# An antibody Fv against ClpS

The starting design is an antibody Fv whose heavy chain (HC) and light chain (LC) both reach ClpS, the ATP-dependent Clp protease adapter protein of Turicimonas muris. Every structure shown here, and every gain, loss or tie, is a computational estimate rather than a measurement.

Target: MSCSQTGSSTRVKPKVKPYKRPNRWSVILHNDDVTTMEFVVMLLKEVFGKSTEDAMTIMLKVHEEGRGVAGIYSKDLAETKMMKSREMARAEGYPLKITIEENE

Starting design: VH: QVQLVQSGAEVKKPGASVKVSCKASGYNFTNHFIVWVRQAPGQGLEWMGDLLPKVGRTFYSENFKGRVTMTRDTSTSTVYMELSSLRSEDTAVYYCARYLSKFHTPGHWGQGTLVTVSS VL: DIQMTQSPSSLSASVGDRVTITCQASQDTLGFVSWYQQKPGKAPKLLIYYASLLADGVPSRFSGSGSGQDYTLTISSLQPEDFATYYCLQDGVRTSTFGQGTKLEIK

The predicted pose of the binder on its target:
């Protein structure tokens, strides 16, 4: 995705803050006993822009491994994707858990 | 074993309502959708709507929206389908079915309930 | 709602024949199509789900394939017990739609 990943290192002559531009953040889908595969695929395509093949791969990973990465973004965008995903799941009655975590 | 046992046949007059029950056993009732599908004599299958018992969430086919209500009673593991303002073309066998785990695919079917609407 | 168009509406075949039945969806179903067999007076029986996965207890002569808008049920060597009506179903997240059915008659 066009997440503005262009070399973000900014030249700062004064004493820099202890952090460079924040690391990328993963949006994680977590398996549960209710949320259906059809819904997970639809979510991955609509919210995360995944191709059919990628959405199915991620959905199977969530099912088989208990969790799967839906996408990797800046913190603000990852939070937005997480919130939209949760809203969509709850509108359909699903308990799908969505979290974000910072990549190391 | 997953079992779905439906209430018995009904005969109704036009304008009345019918409420068909579907009692589930052999699985965790609240975690699986129940769908209702009907079939008029000599006709194909018609998807009516589904319900997720955990939260009572329903989706209805546009063809039945306004006339169909699906409810559940978790204490008896039973789903109900009520169809109002009955017409003669509502004469059909009404099936409940449970989706496969984690799919929107009817996999386990009740025996069917004949509802006859006649004057 | 997605519409599902089955072809053919009826079919006659002999024991041992390879039979194919198709469903065309009005839009991409993402592979979420299932197939059912129904004999007179009985509830439908699931054969195939997720386009190609064989349901428990279903003979391996049944198979499913397809993607996007086009799906096929195949019976590789028709048996006498396979005469029935067959339906595809588009398994939707909110609503679902059956095809109109294909009646298979055994010669």
């Amino acid at each position: 995705m066009s997440c503005s990943q262009t070399g973000s290192s900014t030249r700062v002559k004064p004493k820099v803050k202890p952090y460079k531009r924040p690391n990328r953040w993963s949006v994680i889908l977590h398996n549960d006993d209710v949320t259906t595969m059809e819904f997970v695929v639809m979510l991955l395509k609509e919210v995360f822009g995944k191709s059919t093949e990628d959405a199915m791969t991620i959905m199977l990973k969530v099912h088989e491994e208990g969790r799967g990465v839906a996408g990797i973004y800046s913190k603000d965008l990852a939070e937005t994707k997480m919130m939209k995903s949760r809203e969509m799941a709850r509108a359909e009655g699903y308990p799908l858990k969505i979290t974000i975590e910072e990549n190391e | 074993q997953v079992q779905l046992v439906q209430s018995g046949a009904e005969v109704k007059k036009p304008g009345a309502s019918v409420k068909v029950s579907c009692k589930a056993s052999g699985y965790n009732f609240t975690n699986h959708f129940i769908v209702w599908v009907r079939q008029a004599p000599g006709q194909g299958l018609e998807w009516m709507g589904d319900l997720l018992p955990k939260v009572g969430r329903t989706f209805y086919s546009e063809n039945f929206k306004g006339r169909v209500t699906m409810t559940r009673d978790t204490s008896t593991s039973t789903v109900y389908m009520e169809l109002s303002s009955l017409r003669s073309e509502d004469t059909a066998v009404y099936y409940c079915a449970r989706y496969l785990s984690k799919f929107h695919t009817p996999g386990h079917w009740g025996q069917g309930t004949l509802v006859t609407v006649s004057s | 709602d997605i519409q599902m168009t089955q072809s053919p509406s009826s079919l006659s075949a002999s024991v041992g024949d390879r039979v194919t039945i198709t469903c065309q969806a009005s839009q991409d179903t993402l592979g979420f199509v299932s197939w059912y067999q129904q004999k007179p007076g009985k509830a439908p029986k699931l054969l195939i789900y997720y386009a190609s996965l064989l349901a428990d207890g279903v003979p391996s002569r049944f198979s499913g394939s397809g993607s996007g808008q086009d799906y096929t049920l195949t019976i590789s060597s028709l048996q006498p017990e396979d005469f029935a009506t067959y339906y595809c179903l588009q398994d939707g997240v909110r609503t679902s739609t059956f095809g109109q059915g294909t009646k298979l008659e055994i010669k």

Numbering runs sequentially along each chain, without an antibody numbering scheme. Residues marked HC or LC belong to the binder, and all others to the target.

The HC lies over the target loops bearing V34, T36, G93 and Y94, and its CDR-H3 reaches M37 and E38. The LC covers the helix running from M37 through M42 and extends to M56 and E92. Each mutant is built on, and compared with, the best design so far, called the working design.

## CDR-H3 and CDR-L2

What does HC H104→K do beside the target's T36 and E38?

Result: The mutant is predicted to bind more tightly and becomes the working design. Lysine gives up histidine's hydrogen bonds to T36 and Y94, but still lies against T36 and E38 and keeps the backbone hydrogen bond to E38. HC L52 also gains contact with Y94. A flexible, positive side chain may suit the acidic E38, although no salt bridge appears.

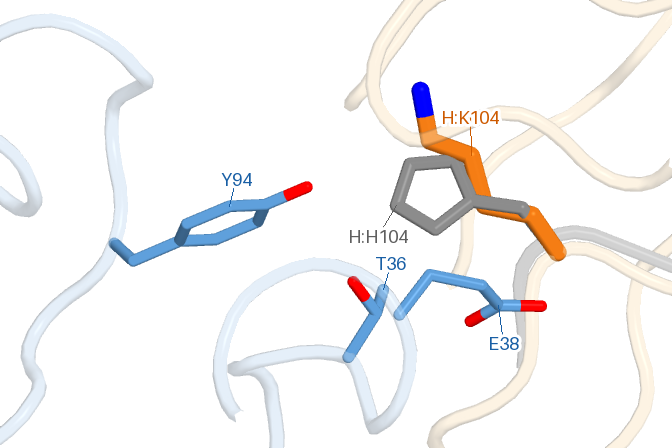
HC H104→K near T36, E38 and Y94, with the old side chain gray, the new one orange and target residues blue. Each close-up shows one of several predicted models, with close polar atoms joined by dashes; the discussion ignores those that don't recur across predictions.

How does HC F103→S fare next door?

Result: The modelled interface deteriorates sharply. The phenylalanine rests on M37, whereas the serine mutant cannot be placed on the target with confidence. A small polar group probably cannot replace a ring against methionine's greasy side chain.

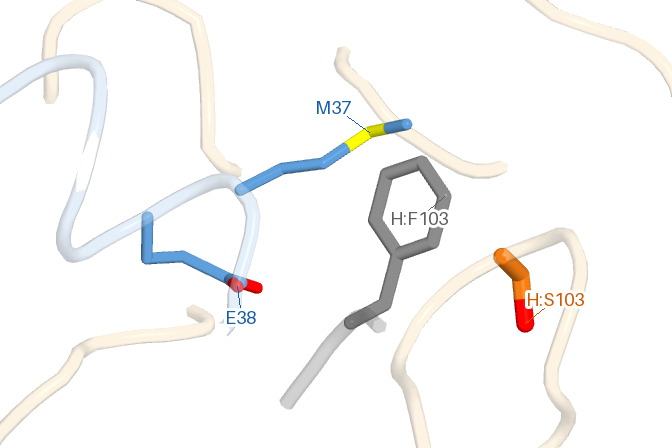
HC F103→S near M37 and E38, with the mutant laid onto the earlier design's pose.

What about LC Y50→E, which trades a ring for an acid?

Result: Predicted binding is essentially unchanged, so the working design keeps tyrosine. Glutamate still touches M56, and HC K102 picks up contacts with D33 and H63. The ring seems dispensable here.

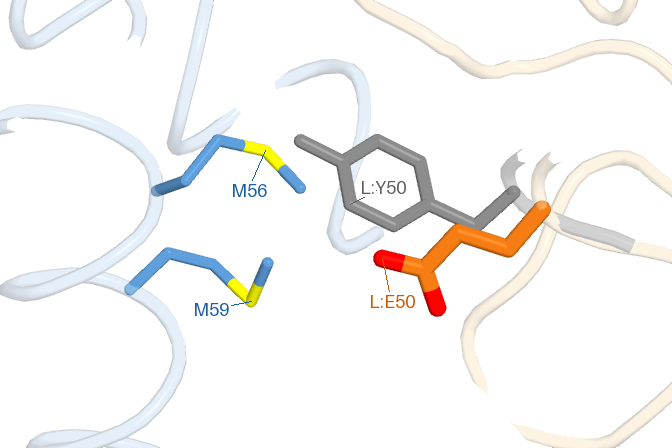
LC Y50→E beside M56 and M59.

## Around the helix bearing M37 and E38

What happens with LC G92→L in CDR-L3?

Result: This mutation is predicted to destabilize the complex greatly. Glycine only grazes E38, and leucine does little more at E38 and M42. Contacts shift elsewhere, and HC K104 loses its backbone hydrogen bond to E38. The loop may need glycine's small size or backbone freedom.

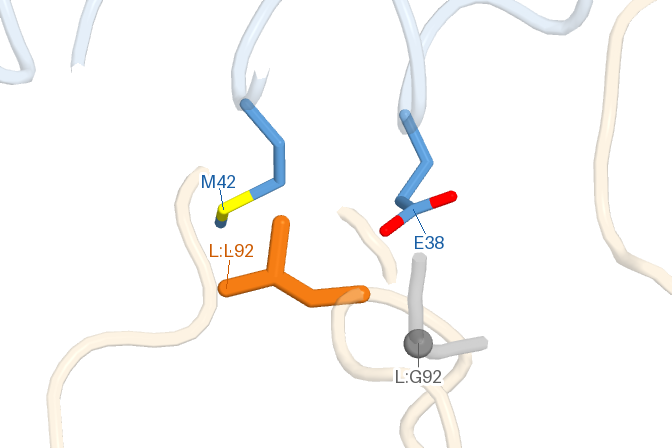
LC G92→L near E38 and M42, with the old binder laid onto the new pose.

How does LC F32→Q affect CDR-L1?

Result: The mutant is predicted to bind far more weakly. Phenylalanine spans M37, E38 and V41, and with glutamine no reliable binding arrangement emerges. This stretch of helix appears to want a broad nonpolar partner.

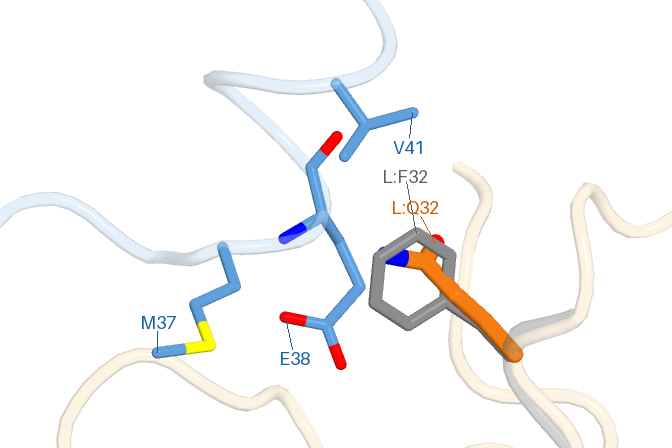
LC F32→Q near M37, E38 and V41, with the mutant laid onto the earlier design's pose.

Back in CDR-H3, what comes of HC F103→Q?

Result: The modelled interface deteriorates badly. Glutamine is longer than serine, yet the binder's position is again uncertain. Reach alone seems no substitute for a hydrophobic ring against M37.

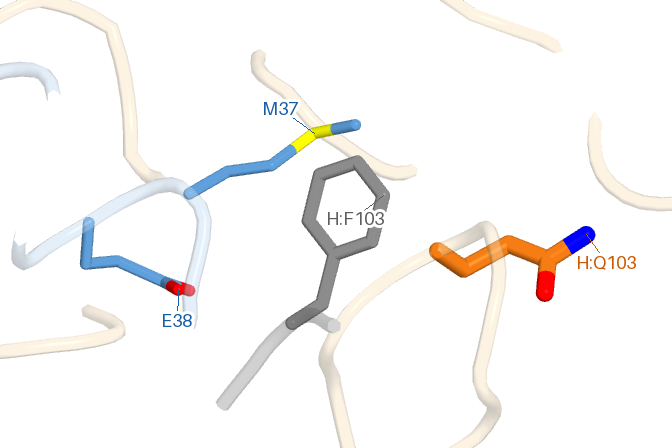
HC F103→Q near M37 and E38, with the mutant laid onto the earlier design's pose.

What follows from the pair LC V93→I + LC R94→N?

Result: Together they are predicted to destabilize the complex. Isoleucine keeps valine's contacts with E38 and M42 but loses F39. Asparagine only brushes E92, where arginine forms a salt bridge. Either loss could be responsible.

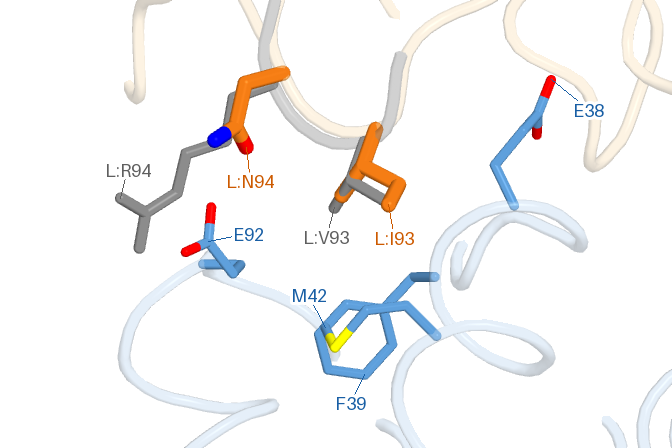
LC V93→I + LC R94→N near E38, F39, M42 and E92.

And the combination HC F103→S + LC R94→V?

Result: Predicted binding is much weaker, and the mutant has no trustworthy placement. It lacks both the ring against M37 and the charge that pairs with E92. The serine mutation does comparable damage alone, so this says little about the valine.

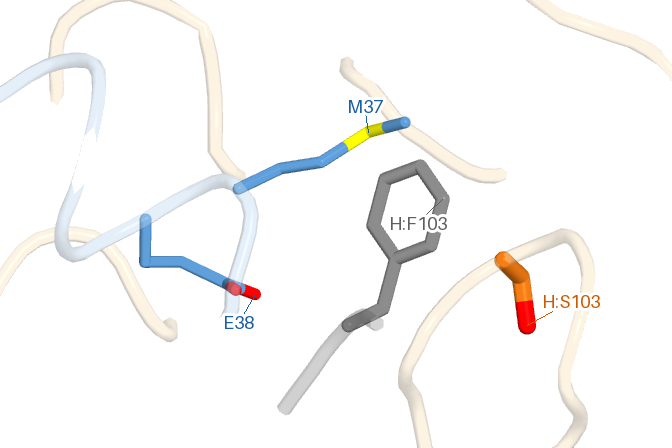
HC F103→S near M37 and E38, with the double mutant laid onto the earlier design's pose.

What does LC F32→K do, with the target's E38 close by?

Result: It is predicted to destabilize the complex severely, leaving the binding arrangement in doubt. Lysine could in principle pair with E38, but that apparently cannot make up for a ring covering M37 and V41.

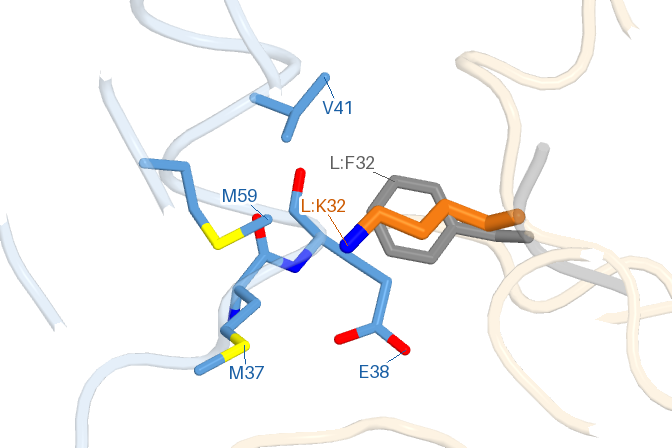
LC F32→K near M37, E38, V41 and M59.

## CDR-L3 and the CDR1 loops

How does the complex respond to LC D91→T?

Result: The modelled interface improves, and threonine joins the working design. Aspartate puts a negative charge against the equally negative E38, while threonine hydrogen-bonds to it. Exchanging repulsion for a polar partnership is the likely benefit. HC F33 also gains contact with T36.

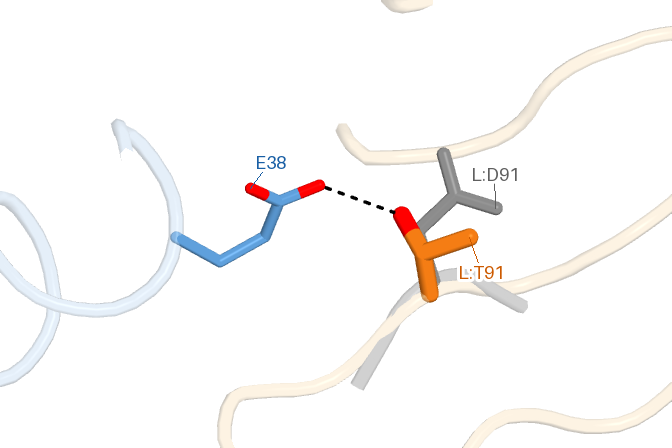
LC D91→T beside E38.

What is the effect of LC L30→G?

Result: The mutant is predicted to bind more weakly. Leucine nestles against V41, K45 and T52, whereas glycine merely skims T52 and M56. HC R57 gains a hydrogen bond to the A91 backbone, but other packing slips away. The leucine's bulk probably helps seat the LC.

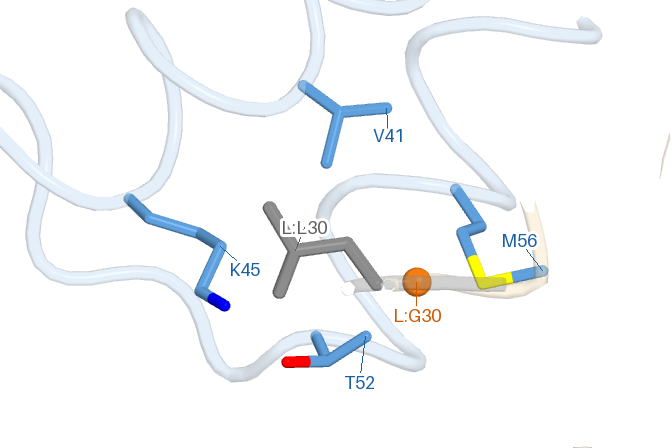
LC L30→G near V41, K45, T52 and M56.

What changes when HC F33→Y adds a hydroxyl?

Result: The modelled interface deteriorates. Tyrosine hydrogen-bonds to Y94 but gives up phenylalanine's packing against T36 and Y94, and LC L30 loses K45. The new bond seems to be worth less than the close fit it replaces.

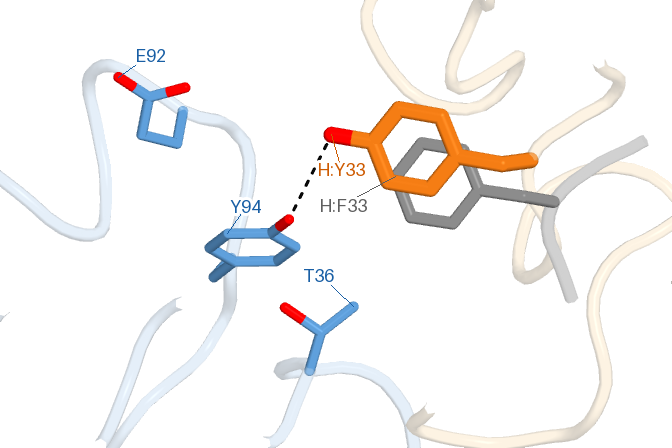
HC F33→Y near T36, E92 and Y94.

How does LC G92→F turn out?

Result: This mutant is predicted to bind much more weakly. The ring makes only glancing contact with E38 and V41, while HC F33 loses T36, HC L52 loses Y94 and LC V93 loses E38. As with leucine, added bulk appears to unsettle the interface for little return.

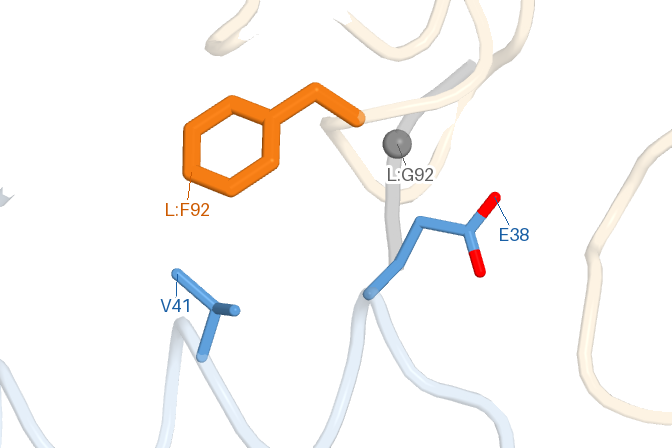
LC G92→F near E38 and V41.

## Around the target's E92 and E38

What do HC Y99→T + LC R94→H do together?

Result: The pair is predicted to stabilize the complex, and both mutations enter the working design. Histidine replaces the salt bridge to E92 with a hydrogen bond, while HC position 99 has no lasting target contact before or after. HC V55 gains contact with G93, and HC K102 a hydrogen bond to H63. Neither mutation is tested alone, so the credit cannot be divided.

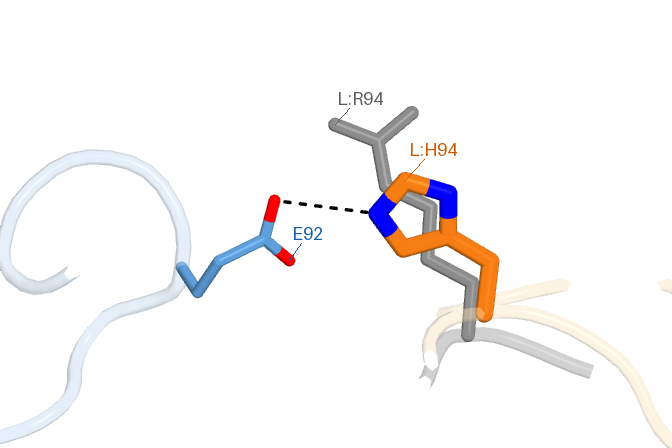
LC R94→H beside E92.

What about HC F59→W + LC F32→V?

Result: The mutant is predicted to bind more weakly. Tryptophan hydrogen-bonds to E92, which the HC phenylalanine hardly reaches. Valine keeps E38 but loses the LC ring's hold on M37 and V41, and neighboring contacts rearrange. The other mutants at LC position 32 make valine the likelier cause, though this pair cannot prove it.

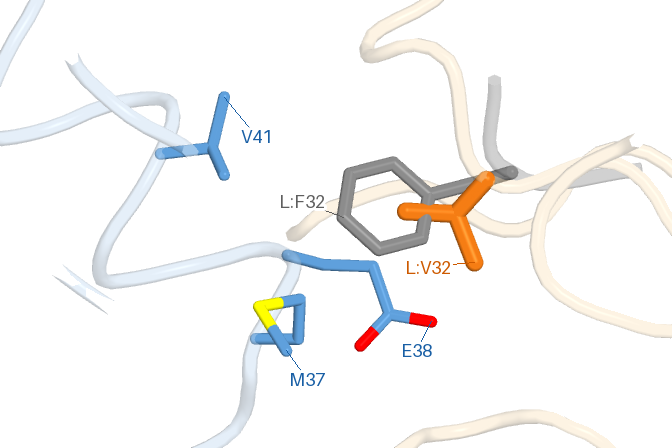
LC F32→V near M37, E38 and V41.

How does HC K104→R, one positive residue for another, compare?

Result: The modelled interface deteriorates, so lysine stays. Arginine makes the same contacts with T36 and E38, including the backbone hydrogen bond, so contacts do not explain the difference. Positive charge alone cannot account for the preference for lysine.

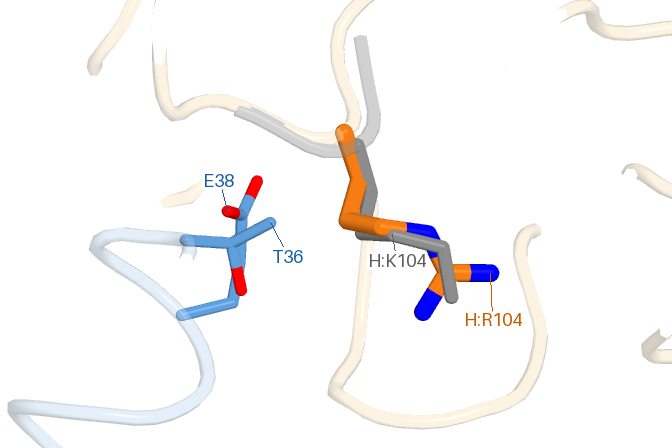
HC K104→R near T36 and E38.

## The resulting design

The best design overall carries HC Y99→T + HC H104→K + LC D91→T + LC R94→H. It is predicted to bind far more tightly than the starting design, and its interface is modelled with confidence.

Final design: VH: QVQLVQSGAEVKKPGASVKVSCKASGYNFTNHFIVWVRQAPGQGLEWMGDLLPKVGRTFYSENFKGRVTMTRDTSTSTVYMELSSLRSEDTAVYYCARTLSKFKTPGHWGQGTLVTVSS VL: DIQMTQSPSSLSASVGDRVTITCQASQDTLGFVSWYQQKPGKAPKLLIYYASLLADGVPSRFSGSGSGQDYTLTISSLQPEDFATYYCLQTGVHTSTFGQGTKLEIK

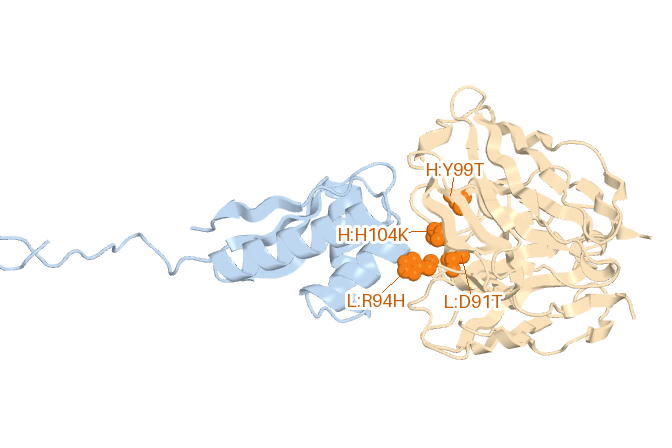
The whole final complex, with the target pale blue, the binder pale orange and side chains that differ from the start as orange spheres.

## What ClpS wants from a binder

The predictions favor hydrophobic cover for the helix bearing M37 and V41: phenylalanine at HC 103 and LC 32, with leucine at LC 30. Polar replacements for those rings bring large predicted losses. Against T36 and Y94, phenylalanine is preferred to tyrosine at HC 33.

Around E38, they favor a neutral hydrogen-bonding threonine over an acid at LC 91, and lysine over histidine or arginine at HC 104. LC 92 is best left as glycine, since both bulky replacements are costly.

Near E92, the favored design offers a hydrogen bond from LC H94 and a salt bridge from HC R57, though neither contribution is isolated. LC 50 appears more forgiving, accepting tyrosine or glutamate against M56.